Designing a minibinder against a starvation-inducible DNA-binding protein

The target is a starvation-inducible DNA-binding protein from Bacillaceae, and the binder is a helical miniprotein of 64 residues.

Target sequence: MSTEQRAKDVAELELQVNRQLSNLHVLYIKLHHYHWYVKGPHFFSLHEKFEDMYDSTKNHIDEIAEHMLAIKMKPCASMDEFMRNATIKEASGHEAADEMVETISDDLFAIGEESKQLIESLEEHQEFAIADVFHAMLEEYKKDDWMLRAYLNKE

Starting binder: QYPEPEDDELEAGLALMRRVMAKRFGIGEDREEVFRAVLAQDPAGDPDLQFFRFLIEEYRRRRQ

In silico complex, binder last:
């Protein structure tokens, strides 16, 4: 593999990691929004759940960014960069509780599918430590998603 | 109705709902105390009580 091809591969990996880092920032704000505005018969459980999730998402953000720096990648660090790079959308501001839960579950699925591909690429390039960070994050989101889907199916 | 939880999903759900119900009832988070308080309530029309009852039943079933 040429030096030029290796540089392109590293740049693509950096873009993919920053896409997920950006997604997590959008998710973080969305979870705050939903924590503040959720109403209805599940208020107490959803209010608590959205807070648990934004706390854990903060930790995922920090671990990804710190591991990026350790391998000489540059984490995105401005709102403008997060909005340009994210593949998930901000809250509309009109979501009812069921729509909030469905949106977060869909976001976790999108992040999950994108991150599985990224993990494969990172491991192919011997970046095992940052790949392990993504593995751990997806294990936590699996538990979160189960509960969100339990909420949706109860109805 | 509810998807079947793996063991780690069940424990996470129990931890959350214990905190939720402890705050709601103004009690500590002791597992037996919260379970007793939840089981003393009529769950009709209350989806959080219904969900936590499901979690309690799954927990006890796996322990016999």
């Amino acid at each position: 593999m040429s030096t030029e091809q290796r540089a392109k591969d590293v740049a693509e990996l950096e873009l993919q990691v920053n896409r997920q880092l950006s997604n997590l920032h959008v998710l973080y704000i969305k979870l705050h929004h939903y924590h503040w505005y959720v109403k209805g018969p599940h208020f107490f459980s959803l209010h608590e759940k959205f807070e648990d999730m934004y706390d854990s998402t903060k930790n995922h953000i920090d671990e990804i960014a710190e591991h990026m720096l350790a391998i000489k990648m540059k984490p995105c660090a401005s709102m403008d960069e997060f909005m340009r790079n994210a593949t998930i959308k901000e809250a509309s501001g009109h979501e009812a509780a069921d729509e909030m839960v469905e949106t977060i579950s869909d976001d976790l699925f999108a992040i999950g599918e994108e991150s599985k591909q990224l993990i494969e690429s990172l491991e192919e390039h011997q970046e095992f430590a940052i790949a392990d960070v993504f593995h751990a994050m997806l294990e936590e989101y699996k538990k979160d998603d189960w509960m969100l889907r339990a909420y949706l199916n109860k109805e | 109705q509810y998807p079947e939880p793996e063991d780690d999903e069940l424990e996470a759900g129990l931890a959350l709902m214990r905190r939720v119900m402890a705050k709601r009832f103004g009690i500590g988070e002791d597992r037996e105390e919260v379970f007793r308080a939840v089981l003393a309530q009529d769950p009709a029309g209350d989806p959080d009580l219904q969900f936590f009852r499901f979690l309690i039943e799954e927990y006890r079933r796996r322990r016999q």

The site joins two stretches of the target, each mostly helical. One runs from P41 to D52 and offers H42, S45 and the charged E48, K49 and D52. The other runs from K142 to E155, where the lysines K142 and K143 precede a nonpolar patch of W146, M147 and A150. The starting binder meets this surface with its N-terminal loop, helix 1 and helix 3.

All structures and binding effects here are computer predictions, not measurements. Each trial makes its swaps in the best design so far, and every swap refers to a binder residue.

Trial 1. L16F/R36A, compared with the starting design, is predicted to enhance affinity. In helix 1, L16 rests against the target's E48, K49 and M147. F16 keeps these neighbours and also reaches S45 and D52, so the broad ring plausibly fills the space between the two stretches more fully. Position 36, in helix 2, has no lasting target contact as arginine or alanine. The contacts point to F16, although the pair does not isolate it. Both swaps are carried forward.

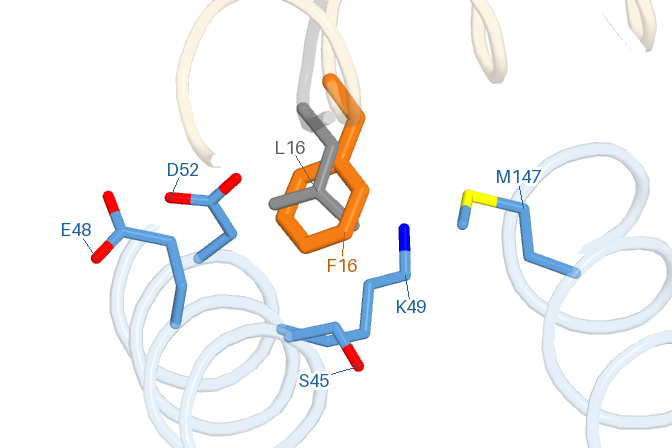
L16F beside the target's S45, E48, K49, D52 and M147, with the old side chain gray, the new one orange and target residues blue. These views use one predicted model apiece and draw its polar contacts as dashes; some don't hold up in repeat predictions, and the text doesn't count them.

Trial 2. P3D/F51G produces a large loss in predicted binding. The loop residue P3 lies along the target's W146, R149, A150, K154 and E155, and its backbone hydrogen-bonds to W146. F51, in helix 3, covers W146, M147 and A150. The variant cannot be placed reliably, so its contacts are unknown. Trading proline for a charge and removing an aromatic ring probably strips cover from the nonpolar patch.

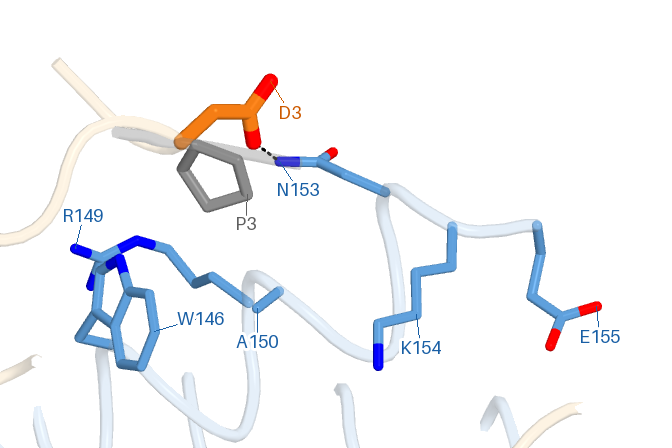
P3D with the target's W146, R149, A150, N153, K154 and E155.

Trial 3. With P5L/D48Q, the modelled complex appears far less stable than that of the best design so far. Loop residue P5 sits against the target's W146, while the binder's D48, in helix 3, hydrogen-bonds to the target's H42 and S45. No dependable binding arrangement emerges. Leucine may loosen a loop that proline stiffens, and the longer, neutral glutamine may fit those hydrogen bonds poorly.

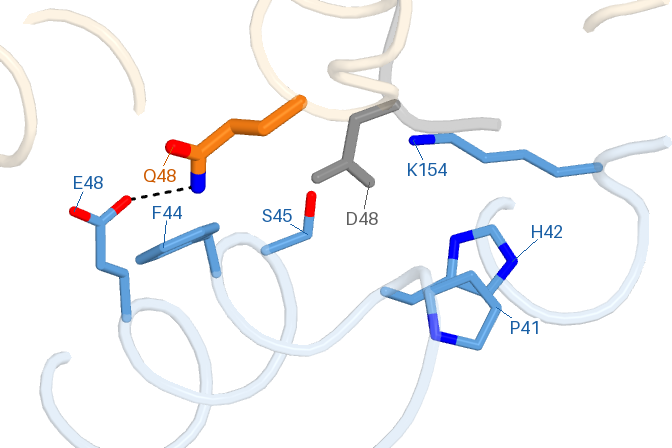
D48Q with the target's P41, H42, F44, S45, E48 and K154.

Trial 4. The mutant E6M/F16L is classed by the prediction as strongly affinity-reducing. Loop residue E6 forms a salt bridge with the target's K142, which the uncharged M6 only grazes, and the binder's D8 loses its bridge to that lysine too. L16 gives up the target's S45 and D52. Since leucine served in the starting design, the lost charge pairing may well add to the cost of the smaller side chain.

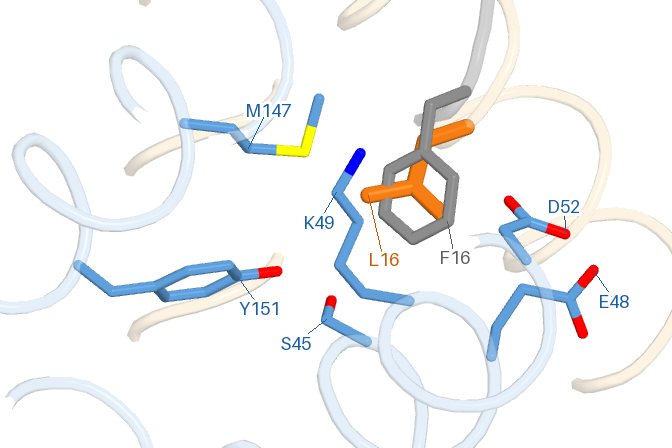
F16L with the target's S45, E48, K49, D52, M147 and Y151.

Trial 5. P5F/F16I is assessed against the best design so far, and its predicted binding is much worse. The swaps replace the proline on the target's W146 and the ring that spans from S45 to M147. The model finds no trustworthy placement for the variant. All these side chains are hydrophobic, so shape is the likelier issue: phenylalanine lacks proline's backbone constraint, and branched isoleucine lacks phenylalanine's reach.

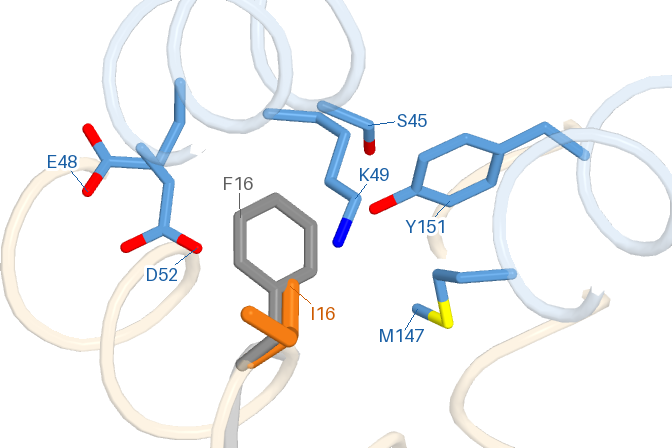
F16I with the target's S45, E48, K49, D52, M147 and Y151.

Trial 6. Y2E/E4R is predicted to reduce affinity sharply. In the loop, E2 still touches the target's A150, as Y2 does, and adds N153. E4 only brushes W146 and E155, and R4 makes no lasting contact. The telling change lies between them, where the binder's P3 loses its packing against W146, R149 and A150. Altering a contact residue's neighbours can apparently dislodge it.

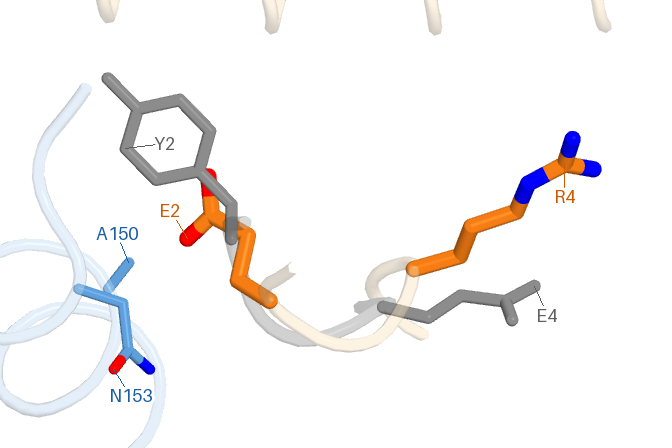
Y2E and E4R with the target's A150 and N153.

Trial 7. Introducing Q1E/D8W brings a steep drop in computed binding. Position 1 hardly meets the target's N153 with either side chain. D8, in helix 1, pairs with the target's K142 and leans on K143, whereas W8 keeps only the K143 contact. The binder's E9 also loses its salt bridge to K142. Bulk seems a poor substitute for negative charge beside these lysines.

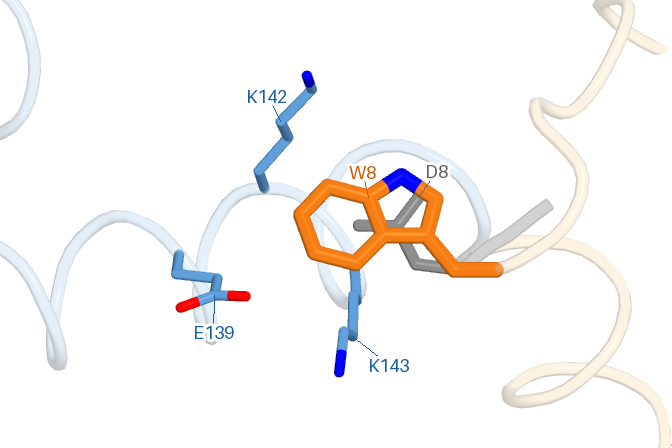
D8W with the target's E139, K142 and K143.

Trial 8. Carrying E4L/F16A, the complex appears much less stable in the model. L4, like E4, is marginal to the interface. A16 keeps only the target's M147, leaving S45, E48, K49 and D52 behind, and the binder's P3 slips off R149, K154 and E155. A methyl group is probably too short to link the two stretches of the site.

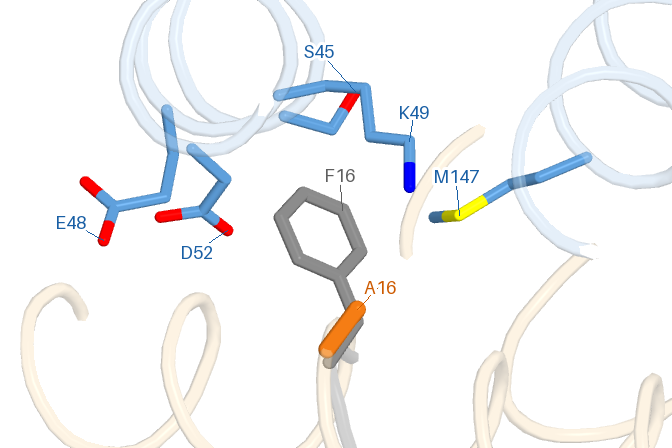
F16A with the target's S45, E48, K49, D52 and M147.

Trial 9. Y2P/E6K falls into the strongly affinity-reducing class, as computed. P2 retains the tyrosine's contact with the target's A150. K6, however, puts a positive charge close to the target's K142, where E6 has a salt bridge, and the bridge from the binder's D8 disappears as well. Repulsion is a reasonable suspect, though the new proline may also reshape the loop.

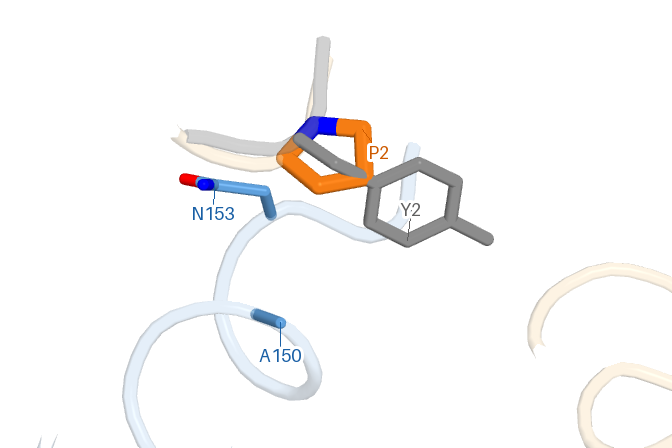
Y2P with the target's A150 and N153.

Trial 10. Set against the best design so far, E6D/K23Y is predicted to bind worse. The shorter D6 still pairs with the target's K142, but the binder's D8 loses both K142 and K143. In helix 1, Y23 trades the lysine's salt bridge to the target's E48 for packing against F44, H47 and E48. The added surface does not seem to repay the lost charge pairs.

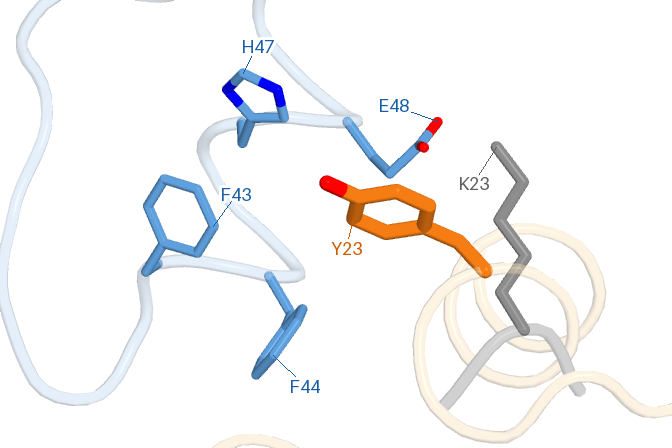
K23Y with the target's F43, F44, H47 and E48.

Trial 11. E4R/F16E is expected to lower affinity greatly. R4 only skims the target's W146. E16 touches M147 and gains a salt bridge with K49, but it also brings its charge near the target's D52, and the binder's F54 leaves W146. Though ringed by charged residues, position 16 seems better served by a broad nonpolar side chain.

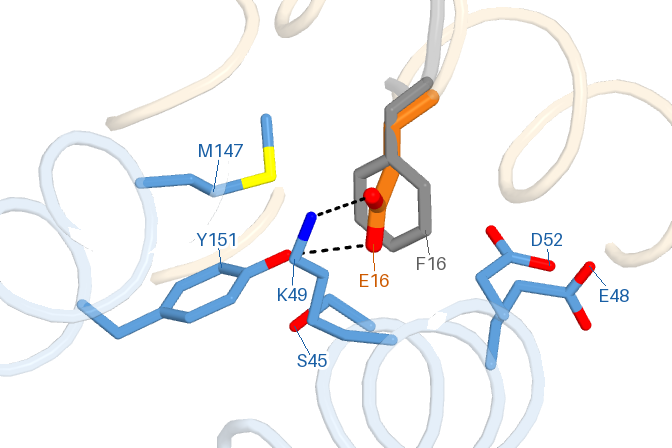
F16E with the target's S45, E48, K49, D52, M147 and Y151.

Trial 12. G13S/R18T produces a gain in predicted binding. Both positions lie in helix 1. G13 scarcely reaches the target's M147, whereas S13 settles against W146. Neither R18 nor T18 holds a target contact, and the binder's F16 and V20 let go of S45. Serine may help by adding a little packing and replacing a flexible glycine in the helix, but a contribution from T18 cannot be excluded. Both swaps are carried forward.

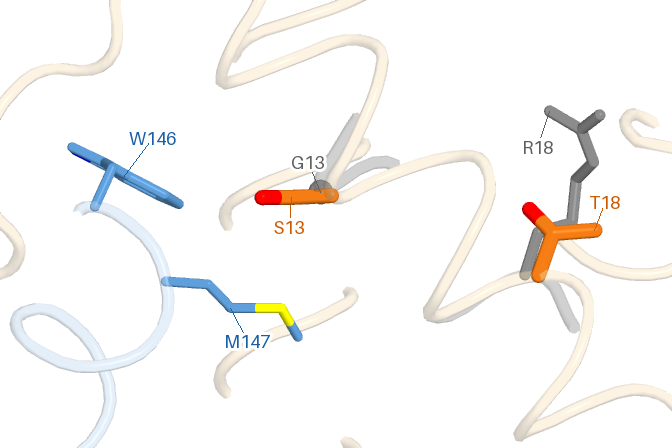
G13S and R18T with the target's W146 and M147.

Trial 13. The modelled complex carrying D48L/F51K appears far less stable than that of the new best design. Leucine cannot make the side-chain hydrogen bonds that the binder's D48 forms with the target's H42 and S45. Lysine puts a charge where F51 covers W146, M147 and A150. The variant has no convincing docked position, so the explanation is an inference: helix 3 loses both a polar and a nonpolar anchor.

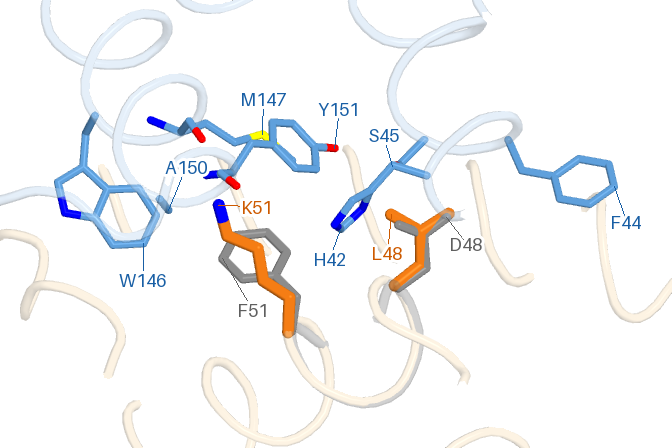
D48L and F51K, with the variant laid onto the earlier design's pose beside the target's H42, F44, S45, W146, M147, A150 and Y151.

Trial 14. The prediction classes A12L/K23R as strongly affinity-reducing. In helix 1, L12 contacts the target's K143 just as A12 does. R23 preserves the salt bridge with the target's E48 and also lies against it. Leucine might crowd a close approach, but the contacts do not explain so large a loss.

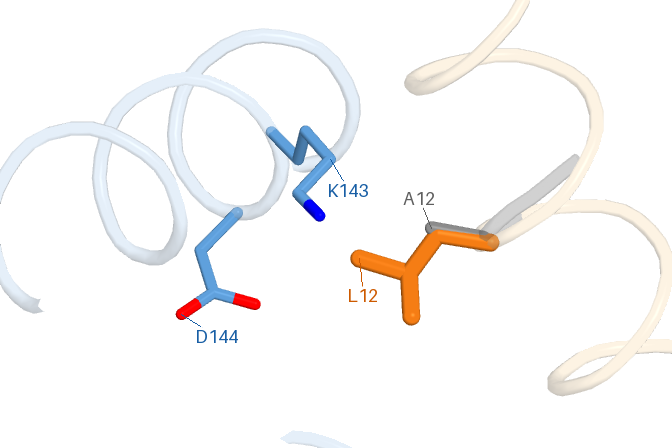
A12L with the target's K143 and D144.

Trial 15. P3W/F54L is judged to bind much worse in the model. W3 touches the target's W146 but lacks the proline's backbone hydrogen bond and its contacts with R149, A150 and K154. In helix 3, L54 no longer holds W146 as F54 does, and the binder's D48 loses hydrogen bonds to H42 and the S45 backbone. A poor fit around W146 seems to spread across the interface.

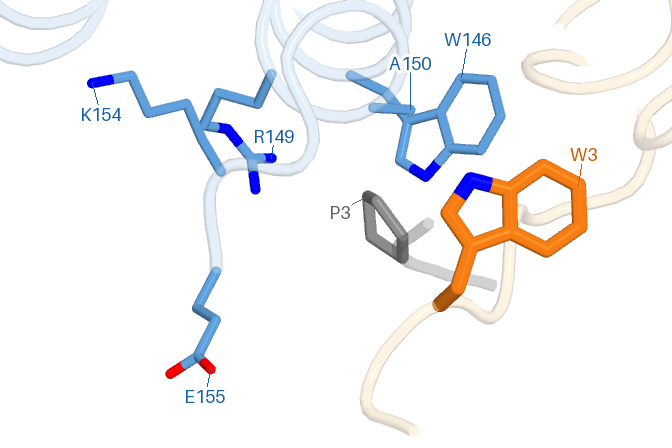
P3W with the target's W146, R149, A150, K154 and E155.

Trial 16. E4P/E9M is predicted to weaken affinity severely. P4 remains at the fringe of the target's W146. In helix 1, M9 keeps the glutamate's packing against K143 and W146 and touches K142, but cannot form its salt bridge. The binder's E6 and D8 lose their bridges to K142 too, suggesting that the acidic residues work as a group, although P4 could also disturb the loop.

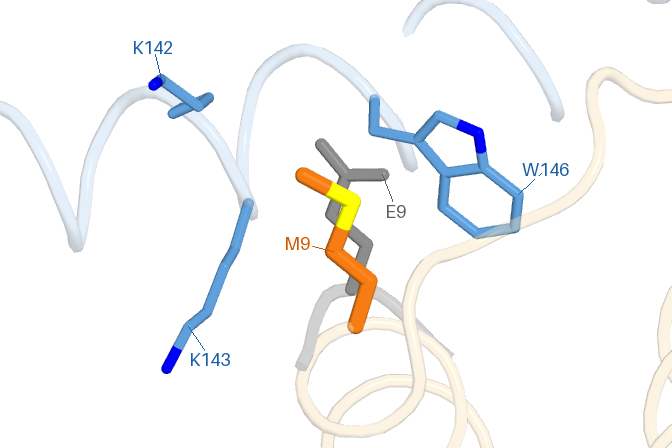
E9M with the target's K142, K143 and W146.

Trial 17. A12G/M17I leads to a loss in computed binding. G12 keeps little of the alanine's contact with the target's K143, and I17 lacks the methionine's hold on M147. Nearby, the binder's D8 and E9 come off K143, and S13 moves from W146 to M147. Helix 1 probably sits less snugly, despite a new salt bridge from E9 to the target's R149.

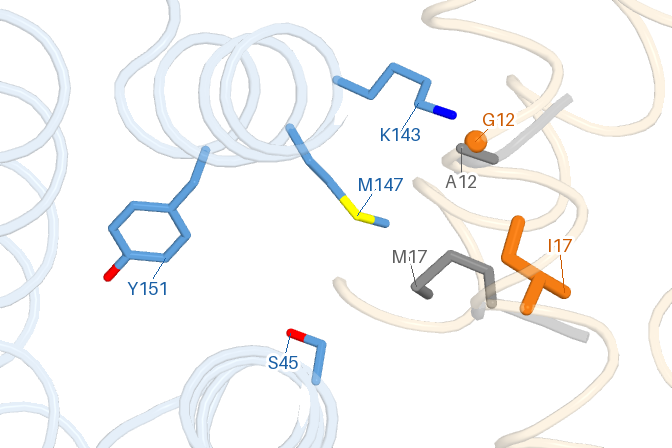
M17I and A12G with the target's S45, K143, M147 and Y151.

The best design overall comes from trial 12 and carries G13S/L16F/R18T/R36A. It is predicted to bind far better than the starting design, and its interface is modelled with confidence.

Final binder: QYPEPEDDELEASLAFMTRVMAKRFGIGEDREEVFAAVLAQDPAGDPDLQFFRFLIEEYRRRRQ

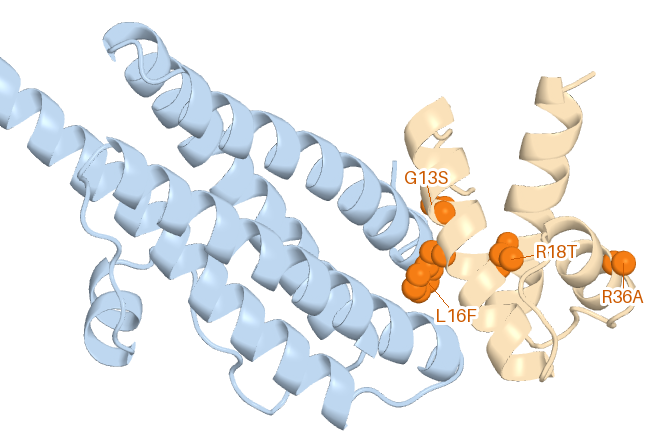
The whole final complex, with the target pale blue, the binder pale orange and the side chains that differ from the start as orange spheres.

What does this target want from a binder? Because the swaps come in pairs, the preference at any single position is an inference. The predictions favor close cover of the target's W146, M147 and A150, supplied by the binder's prolines P3 and P5, aromatic F51 and F54, and nonpolar M17 and L55, with a small serine at 13. They favor phenylalanine at binder position 16, reaching from the target's M147 to E48, K49 and D52, and alanine at 12, against K143.

Around this core, the predictions favor matched polar groups. The binder's acidic E6, D8 and E9 face the target's K142, its basic R19 and K23 pair with D52 and E48 respectively, and its D48 hydrogen-bonds to H42 and S45. They argue against neutralizing or reversing the acidic cluster, shrinking or charging positions 16 and 51, replacing the loop prolines or D48, and changing the size of residue 12. Even positions 2 and 4 call for care, since swaps beside P3 can accompany a loss of its packing against the target.